The starting design was a 68-residue helical minibinder set against a DUF3788 domain-containing protein from Bacteroidota. All structures and outcomes here were computed, and none has been tested in the laboratory.

Target: MDDISVFTDKTIIPDEETLSSGIGDTYPLWNDIKSYVYEHYPKATEEWKYPGAKYGWSFRVKDKKRVIIYLLPRENYFLAAMVFSPKATEMVLESPITDIIKDELRAARPYAEGRGIRIPVKNQKDVKDIKLLIDIKLAH

Starting design: SLIEVIEELIEEYPEHREILEAFKEYVKENNDDESPDEAIADFFMMVPNNPEAQEAYDLVEEMYEKNQ

The binder's third helix lay across the target's strands. Its Met45 rested on the target's Tyr70, Ala81, Val83, Gly116 and Arg118, and its Met46 on Lys49, Pro51, Ser58 and Tyr70. Acidic binder residues paired with lysines and arginines nearby, while helix 4 reached the target loop around Tyr111. Each new design mutated the best binder so far, called the parent sequence.

## Ile19 and Glu38

Mutating Ile19 to Ala and Glu38 to Asn gave a design that ranked far worse, with no reliable placement on the target. The original side chains had only grazed the target's Tyr55 and Lys65, respectively, so their contacts do not explain the drop.

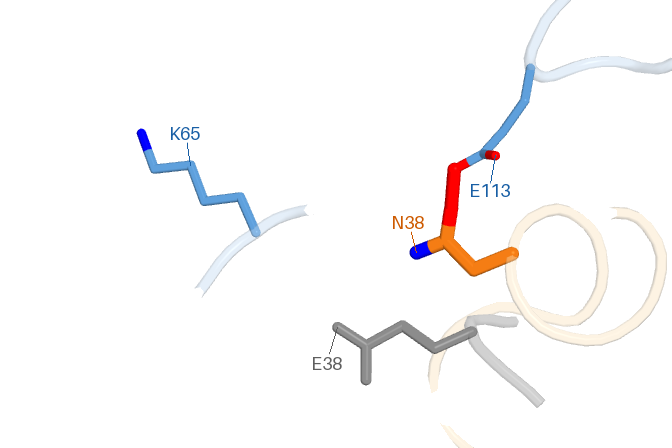
Glu38 to Asn near the target's Lys65 and Glu113, with the old side chain gray, the new one orange and target residues blue. These views use one predicted model apiece and draw its polar contacts as dashes; the text follows the consensus of the predictions, so the two can differ.

## Met45 and Met46

With Met45 to Val and Met46 to Leu, the design was far inferior by the score and could not be docked with confidence. Methionine is long and flexible, and branched replacements probably fitted less well on either side of the target's Tyr70.

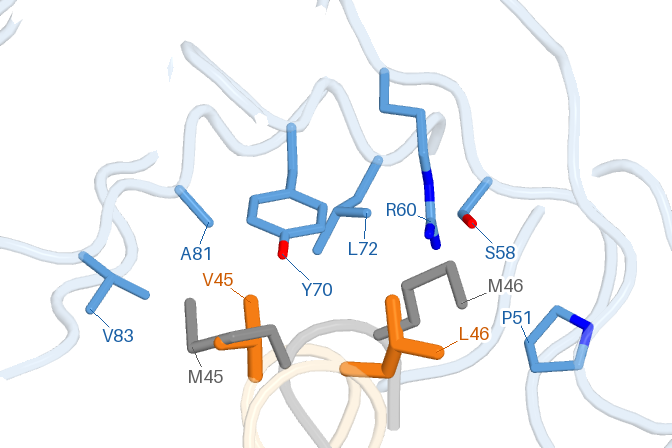
Met45 to Val and Met46 to Leu beside the target's Pro51, Ser58, Tyr70 and Val83.

## Asn30, Asp42 and Met45

Asn30 to Arg, Asp42 to Val and Met45 to Val together ranked far worse, leaving the binder's position uncertain. Asn30 had hydrogen-bonded to the target's Lys49, and Asp42 had engaged its Arg60 and Tyr70. Valine can make neither of those side-chain bonds, although any of the mutations could have been responsible.

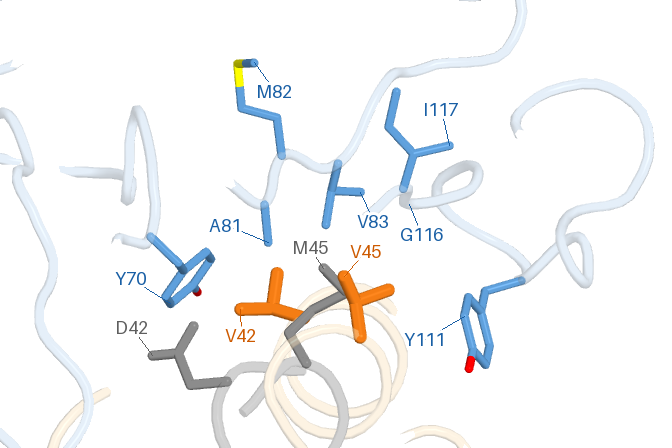
Met45 to Val and Asp42 to Val near the target's Tyr70, Ala81 and Val83.

## Asp42 and Gln54

A design carrying Asp42 to Phe and Gln54 to Phe also ranked far worse and had no dependable docked structure. Gln54 had merely brushed the target's Arg109. The likelier cause was replacing Asp42, whose charge complemented the target's Arg60, with a bulky nonpolar ring.

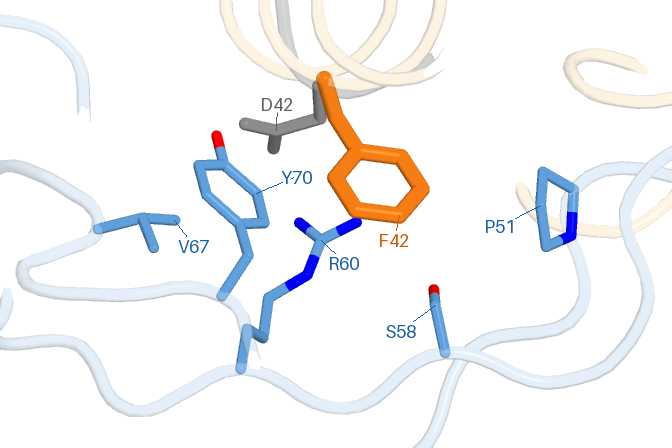
Asp42 to Phe beside the target's Arg60, Val67 and Tyr70.

## Pro48 and Asn49

Pro48 to Leu with Asn49 to Gln proved far inferior by the score. Pro48 had lain against the target's Asp3 and Tyr55, whereas leucine met Tyr111. Gln49 still touched the target's Arg118, but the backbone hydrogen bonds from the binder's Phe44 and Met45 to that arginine disappeared. Proline's rigidity may have helped hold this stretch in place.

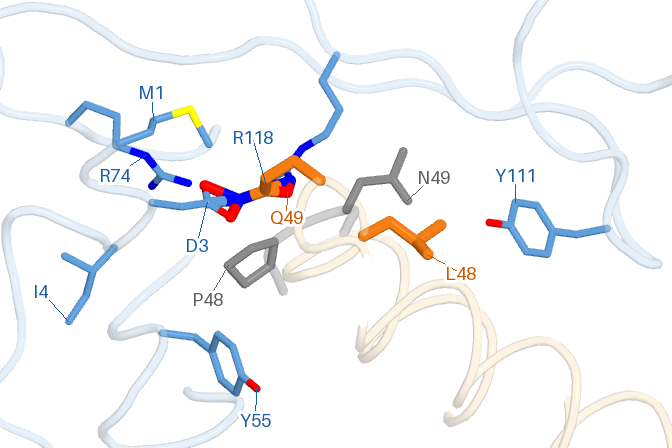
Pro48 to Leu and Asn49 to Gln among the target's Asp3, Tyr55, Tyr111 and Arg118.

## Glu29 and Glu34

The combination of Glu29 to Asp and Glu34 to Gln ranked worse. Asp29 preserved the salt bridge to the target's Lys10. Neutral Gln34 lost the one to Arg60, and the binder's Asp33 let go of the target's Lys49, suggesting that this loop needed its negative charge.

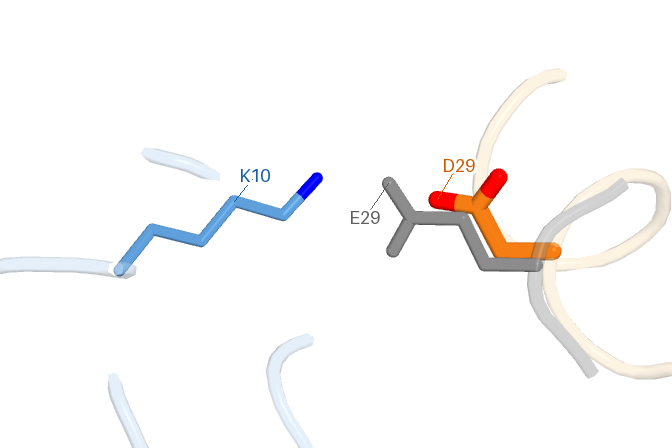
Glu29 to Asp opposite the target's Lys10.

## Tyr26 and Val47

After Tyr26 to Ser and Val47 to Gln, the design ranked far worse, and its docking was unresolved. Tyr26 had leaned on the target's Lys49, and Val47 on its Tyr55. Both mutations traded nonpolar surface for polar groups, plausibly loosening the packing.

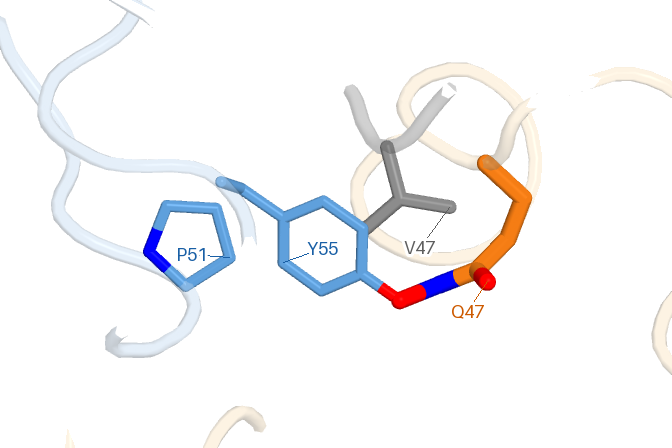
Val47 to Gln near the target's Pro51 and Tyr55.

## Glu34 and Ala41

Glu34 to Asp together with Ala41 to Gln ranked better and became the parent sequence. Asp34 paired with the target's Lys49 as well as Arg60, while the binder's Asp33 lost its Lys49 bridge. Ala41 had touched the target's Glu113; the longer glutamine hydrogen-bonded to Tyr70 and lay against Val83. The binder's Glu38 also gained salt bridges to the target's Arg60 and Lys62. These gains apparently outweighed the approach of the binder's Asp37 to the like-charged Glu113.

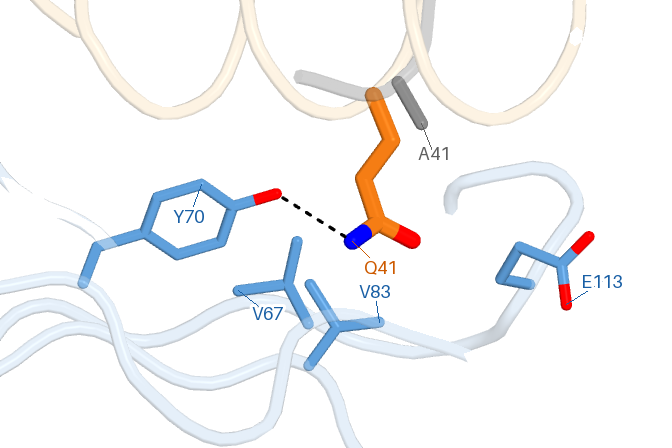
Ala41 to Gln among the target's Val67, Tyr70, Val83 and Glu113.

## Gln41, Val47 and Gln54

Combining Gln41 to Asn, Val47 to Ala and Gln54 to Arg made the design far inferior by the score. Asparagine, one carbon shorter, touched the target's Glu113 instead of Tyr70 and Val83, and the binder's Glu38 lost its salt bridges. Ala47 still met the target's Tyr55, while Arg54 found no steady partner. Lost reach at position 41 is a reasonable, unproven explanation.

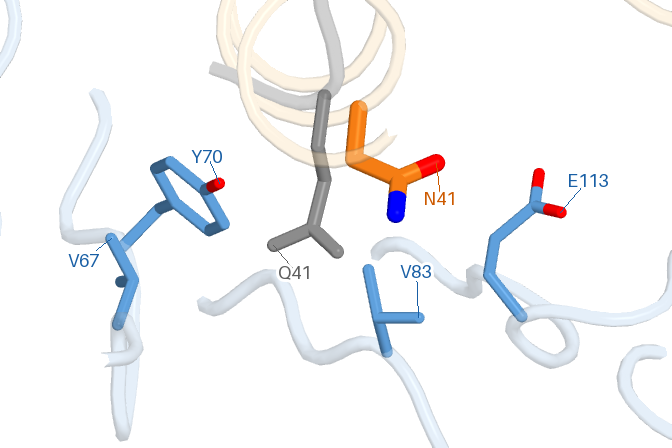
Gln41 to Asn near the target's Tyr70, Val83 and Glu113.

## Glu18, Glu38 and Tyr57

Glu18 to Pro, Glu38 to Gln and Tyr57 to Ile yielded a design that ranked worse. Pro18 gave up the salt bridge to the target's Lys54, and Gln38 those to Arg60 and Lys62. Ile57 still touched the target's Tyr111 but lacked the hydroxyl for a hydrogen bond to the Ala112 backbone. Each loss could have contributed.

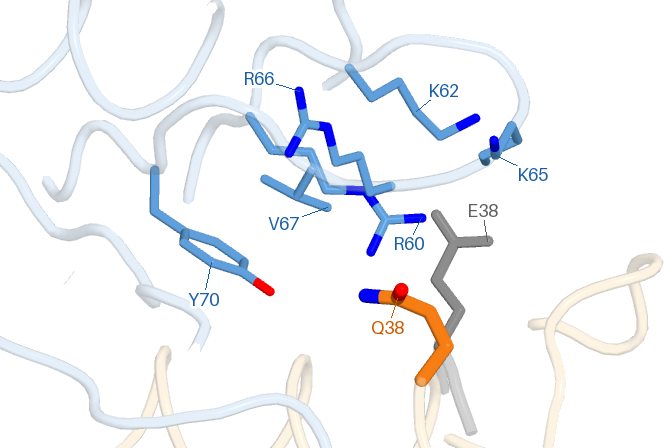
Glu38 to Gln near the target's Arg60, Lys62 and Val67.

## Tyr26

The single mutation Tyr26 to Phe was superior by the score and was carried forward. Either ring sat against the target's Lys49, Tyr50 and Pro51, so the hydroxyl seemed dispensable, and may have been costly to bury. Elsewhere, the binder's Glu38 settled onto the target's Val67, and its Gln54 onto Arg109.

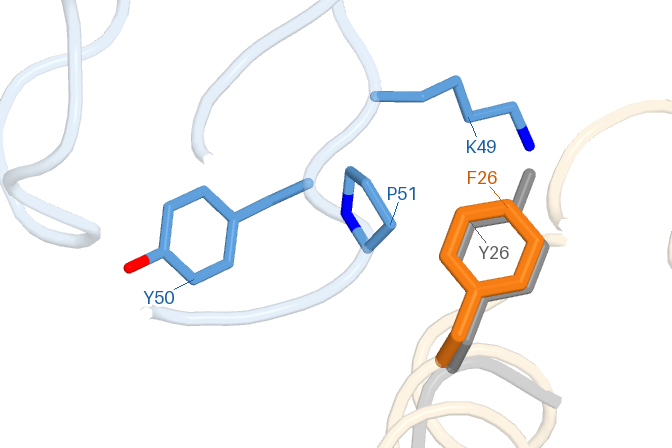
Tyr26 to Phe against the target's Lys49, Tyr50 and Pro51.

## Glu38 and Tyr57

Pairing Glu38 to Gln with Tyr57 to Leu ranked far worse. Gln38 again lacked the salt bridges to the target's Arg60 and Lys62, and Leu57 lost hold of its Tyr111 and Ala112. The binder's Met45 also slipped off the target's Tyr111 and Arg118, suggesting that the disturbance spread to the center.

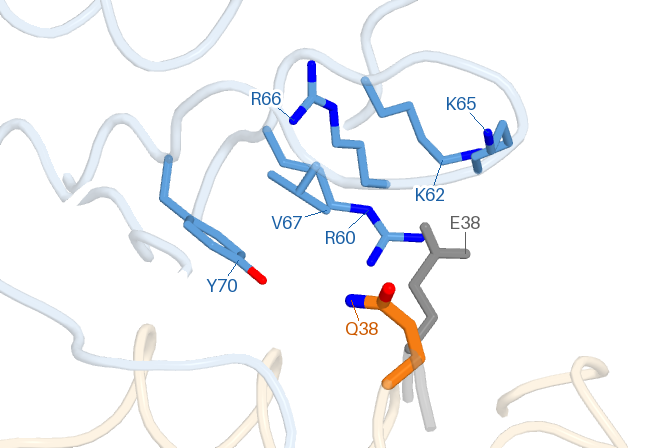
Glu38 to Gln beside the target's Arg60, Lys62, Val67 and Tyr70.

## Glu55

Glu55 to Asp left the ranking about the same, and the parent sequence was retained. Neither acid at this helix 4 position made steady contact with the target.

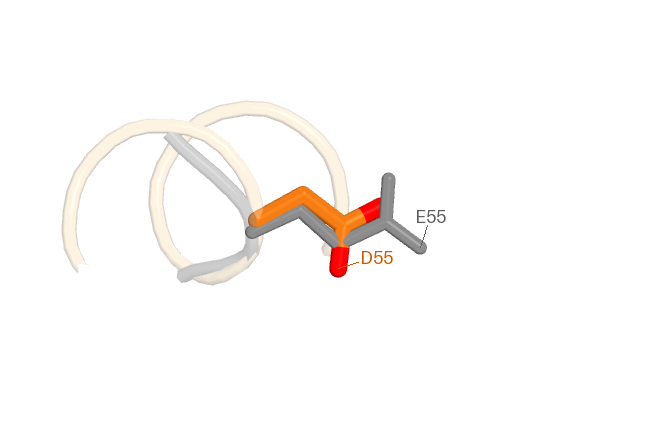
Glu55 to Asp, with no target residue close enough to be drawn.

## Tyr13, Glu29 and Asp58

With Tyr13 to His, Glu29 to Asp and Asp58 to Ala, the design ranked better and took over as the parent sequence. Position 13 stayed clear of the target, and Asp29 kept the bridge to its Lys10. Ala58 surrendered a salt bridge to the target's Arg109, yet the binder's Gln54 gained a backbone hydrogen bond with the target's Tyr111, and its Glu61 packed against that tyrosine. A smaller residue may have let helix 4 settle differently, though no mutation here was isolated.

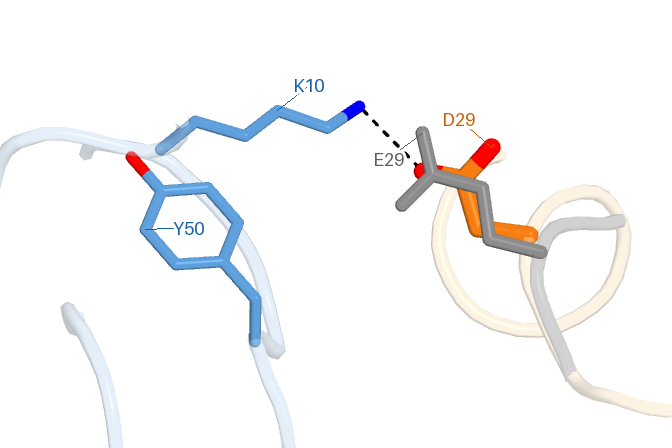
Glu29 to Asp near the target's Lys10 and Tyr50.

## Glu55 and Tyr57

Glu55 to Asp plus Tyr57 to Leu came out far inferior by the score. Position 55 now formed a salt bridge to the target's Arg109 with either acid. Leu57, however, lost the target's Tyr111, and the binder's Phe44, Met45 and Asn49 lost contacts with its Arg118. Since Asp55 alone had been neutral in an earlier parent sequence, removing the aromatic ring was the probable cause.

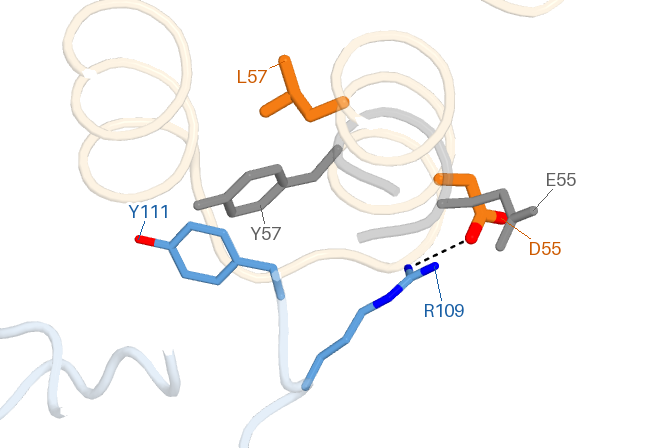
Glu55 to Asp and Tyr57 to Leu near the target's Arg109 and Tyr111.

## Asp29 and Asn49

The ranking hardly moved with Asp29 to Arg and Asn49 to Phe, so neither was kept. Arg29 put a positive charge near the target's Lys10 in place of a salt bridge, but hydrogen-bonded to the backbone of its Tyr50 and Pro51. Phe49 stayed on the target's Arg118 and added Tyr111. Gains and losses may have cancelled.

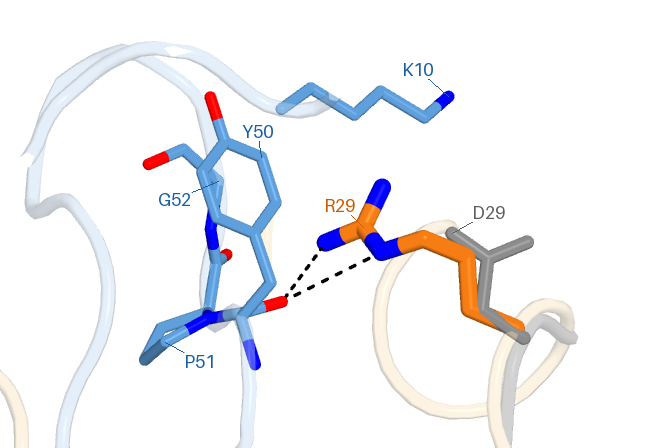
Asp29 to Arg near the target's Lys10, Tyr50 and Pro51.

## Asp34 and Ala58

Changing Asp34 to Val and Ala58 to Asp ranked worse. Val34 no longer paired with the target's Lys49 and Arg60. Asp58 recovered its bridge to the target's Arg109, but the binder's Gln54 and Glu61 lost their contacts with Tyr111. The result fitted a preference for an acid at 34, and perhaps a small residue at 58.

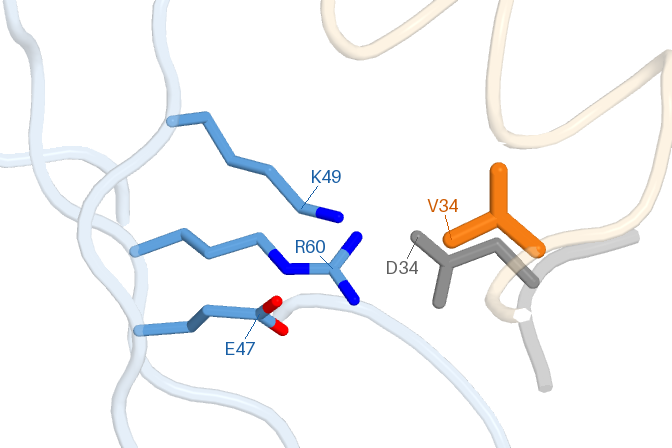
Asp34 to Val beside the target's Glu47, Lys49 and Arg60.

## Pro48

On its own, Pro48 to His ranked far worse. Histidine stayed against the target's Tyr55 and added a hydrogen bond to its Asp3 backbone, but the binder's Phe43 came away from Tyr55 and its Met45 from Arg118. As with leucine, losing proline probably altered the loop and disturbed neighboring contacts.

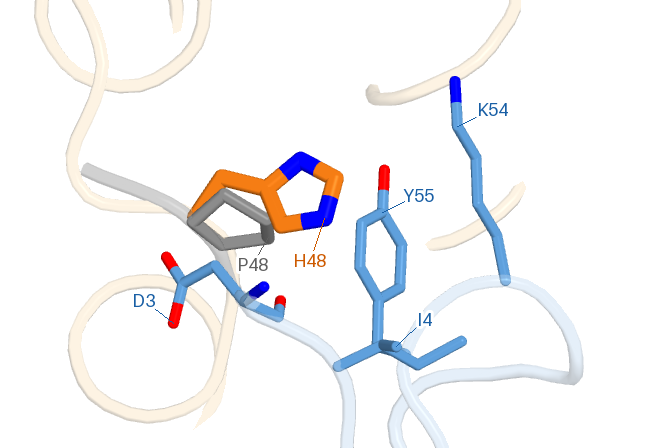
Pro48 to His near the target's Asp3, Ile4, Lys54 and Tyr55.

## The resulting design

The best design carried Tyr13 to His, Tyr26 to Phe, Glu29 to Asp, Glu34 to Asp, Ala41 to Gln and Asp58 to Ala. It ranked far better than the start, and its interface was predicted with confidence.

Final sequence: SLIEVIEELIEEHPEHREILEAFKEFVKDNNDDDSPDEAIQDFFMMVPNNPEAQEAYALVEEMYEKNQ

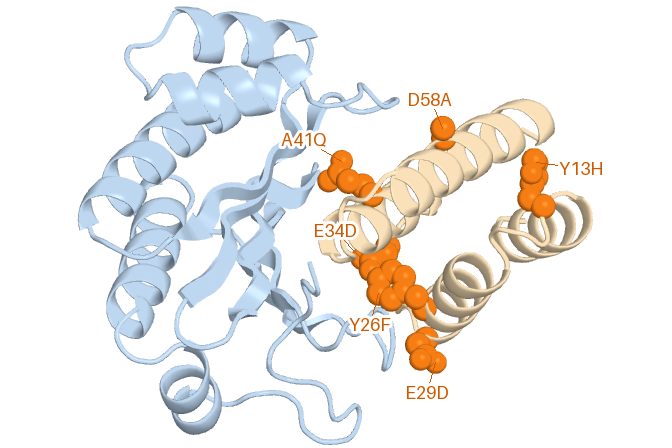
The whole final complex, with the target pale blue, the binder pale orange and side chains that differ from the start as orange spheres.

The predictions favored a binder with flexible, nonpolar Met45 and Met46 around the target's Tyr70, and a glutamine at 41 long enough to reach that tyrosine and Val83. They favored acids at binder positions 34, 38 and 42, facing the basic patch formed by the target's Lys49, Arg60 and Lys62. At the edges, they preferred phenylalanine at 26 against the target's Lys49 to Pro51, proline at 48 beside its Tyr55, and tyrosine at 57 on its Tyr111. Many of these preferences were inferred from combined mutations, and only those at 26 and 48 were tested alone.

The changes to avoid, by these predictions, were neutralizing those acids, swapping the methionines for branched residues, removing the rings at 26 and 57, and replacing Pro48. An added hydrogen bond or salt bridge at the rim was no assurance of a better design when neighboring contacts were lost with it.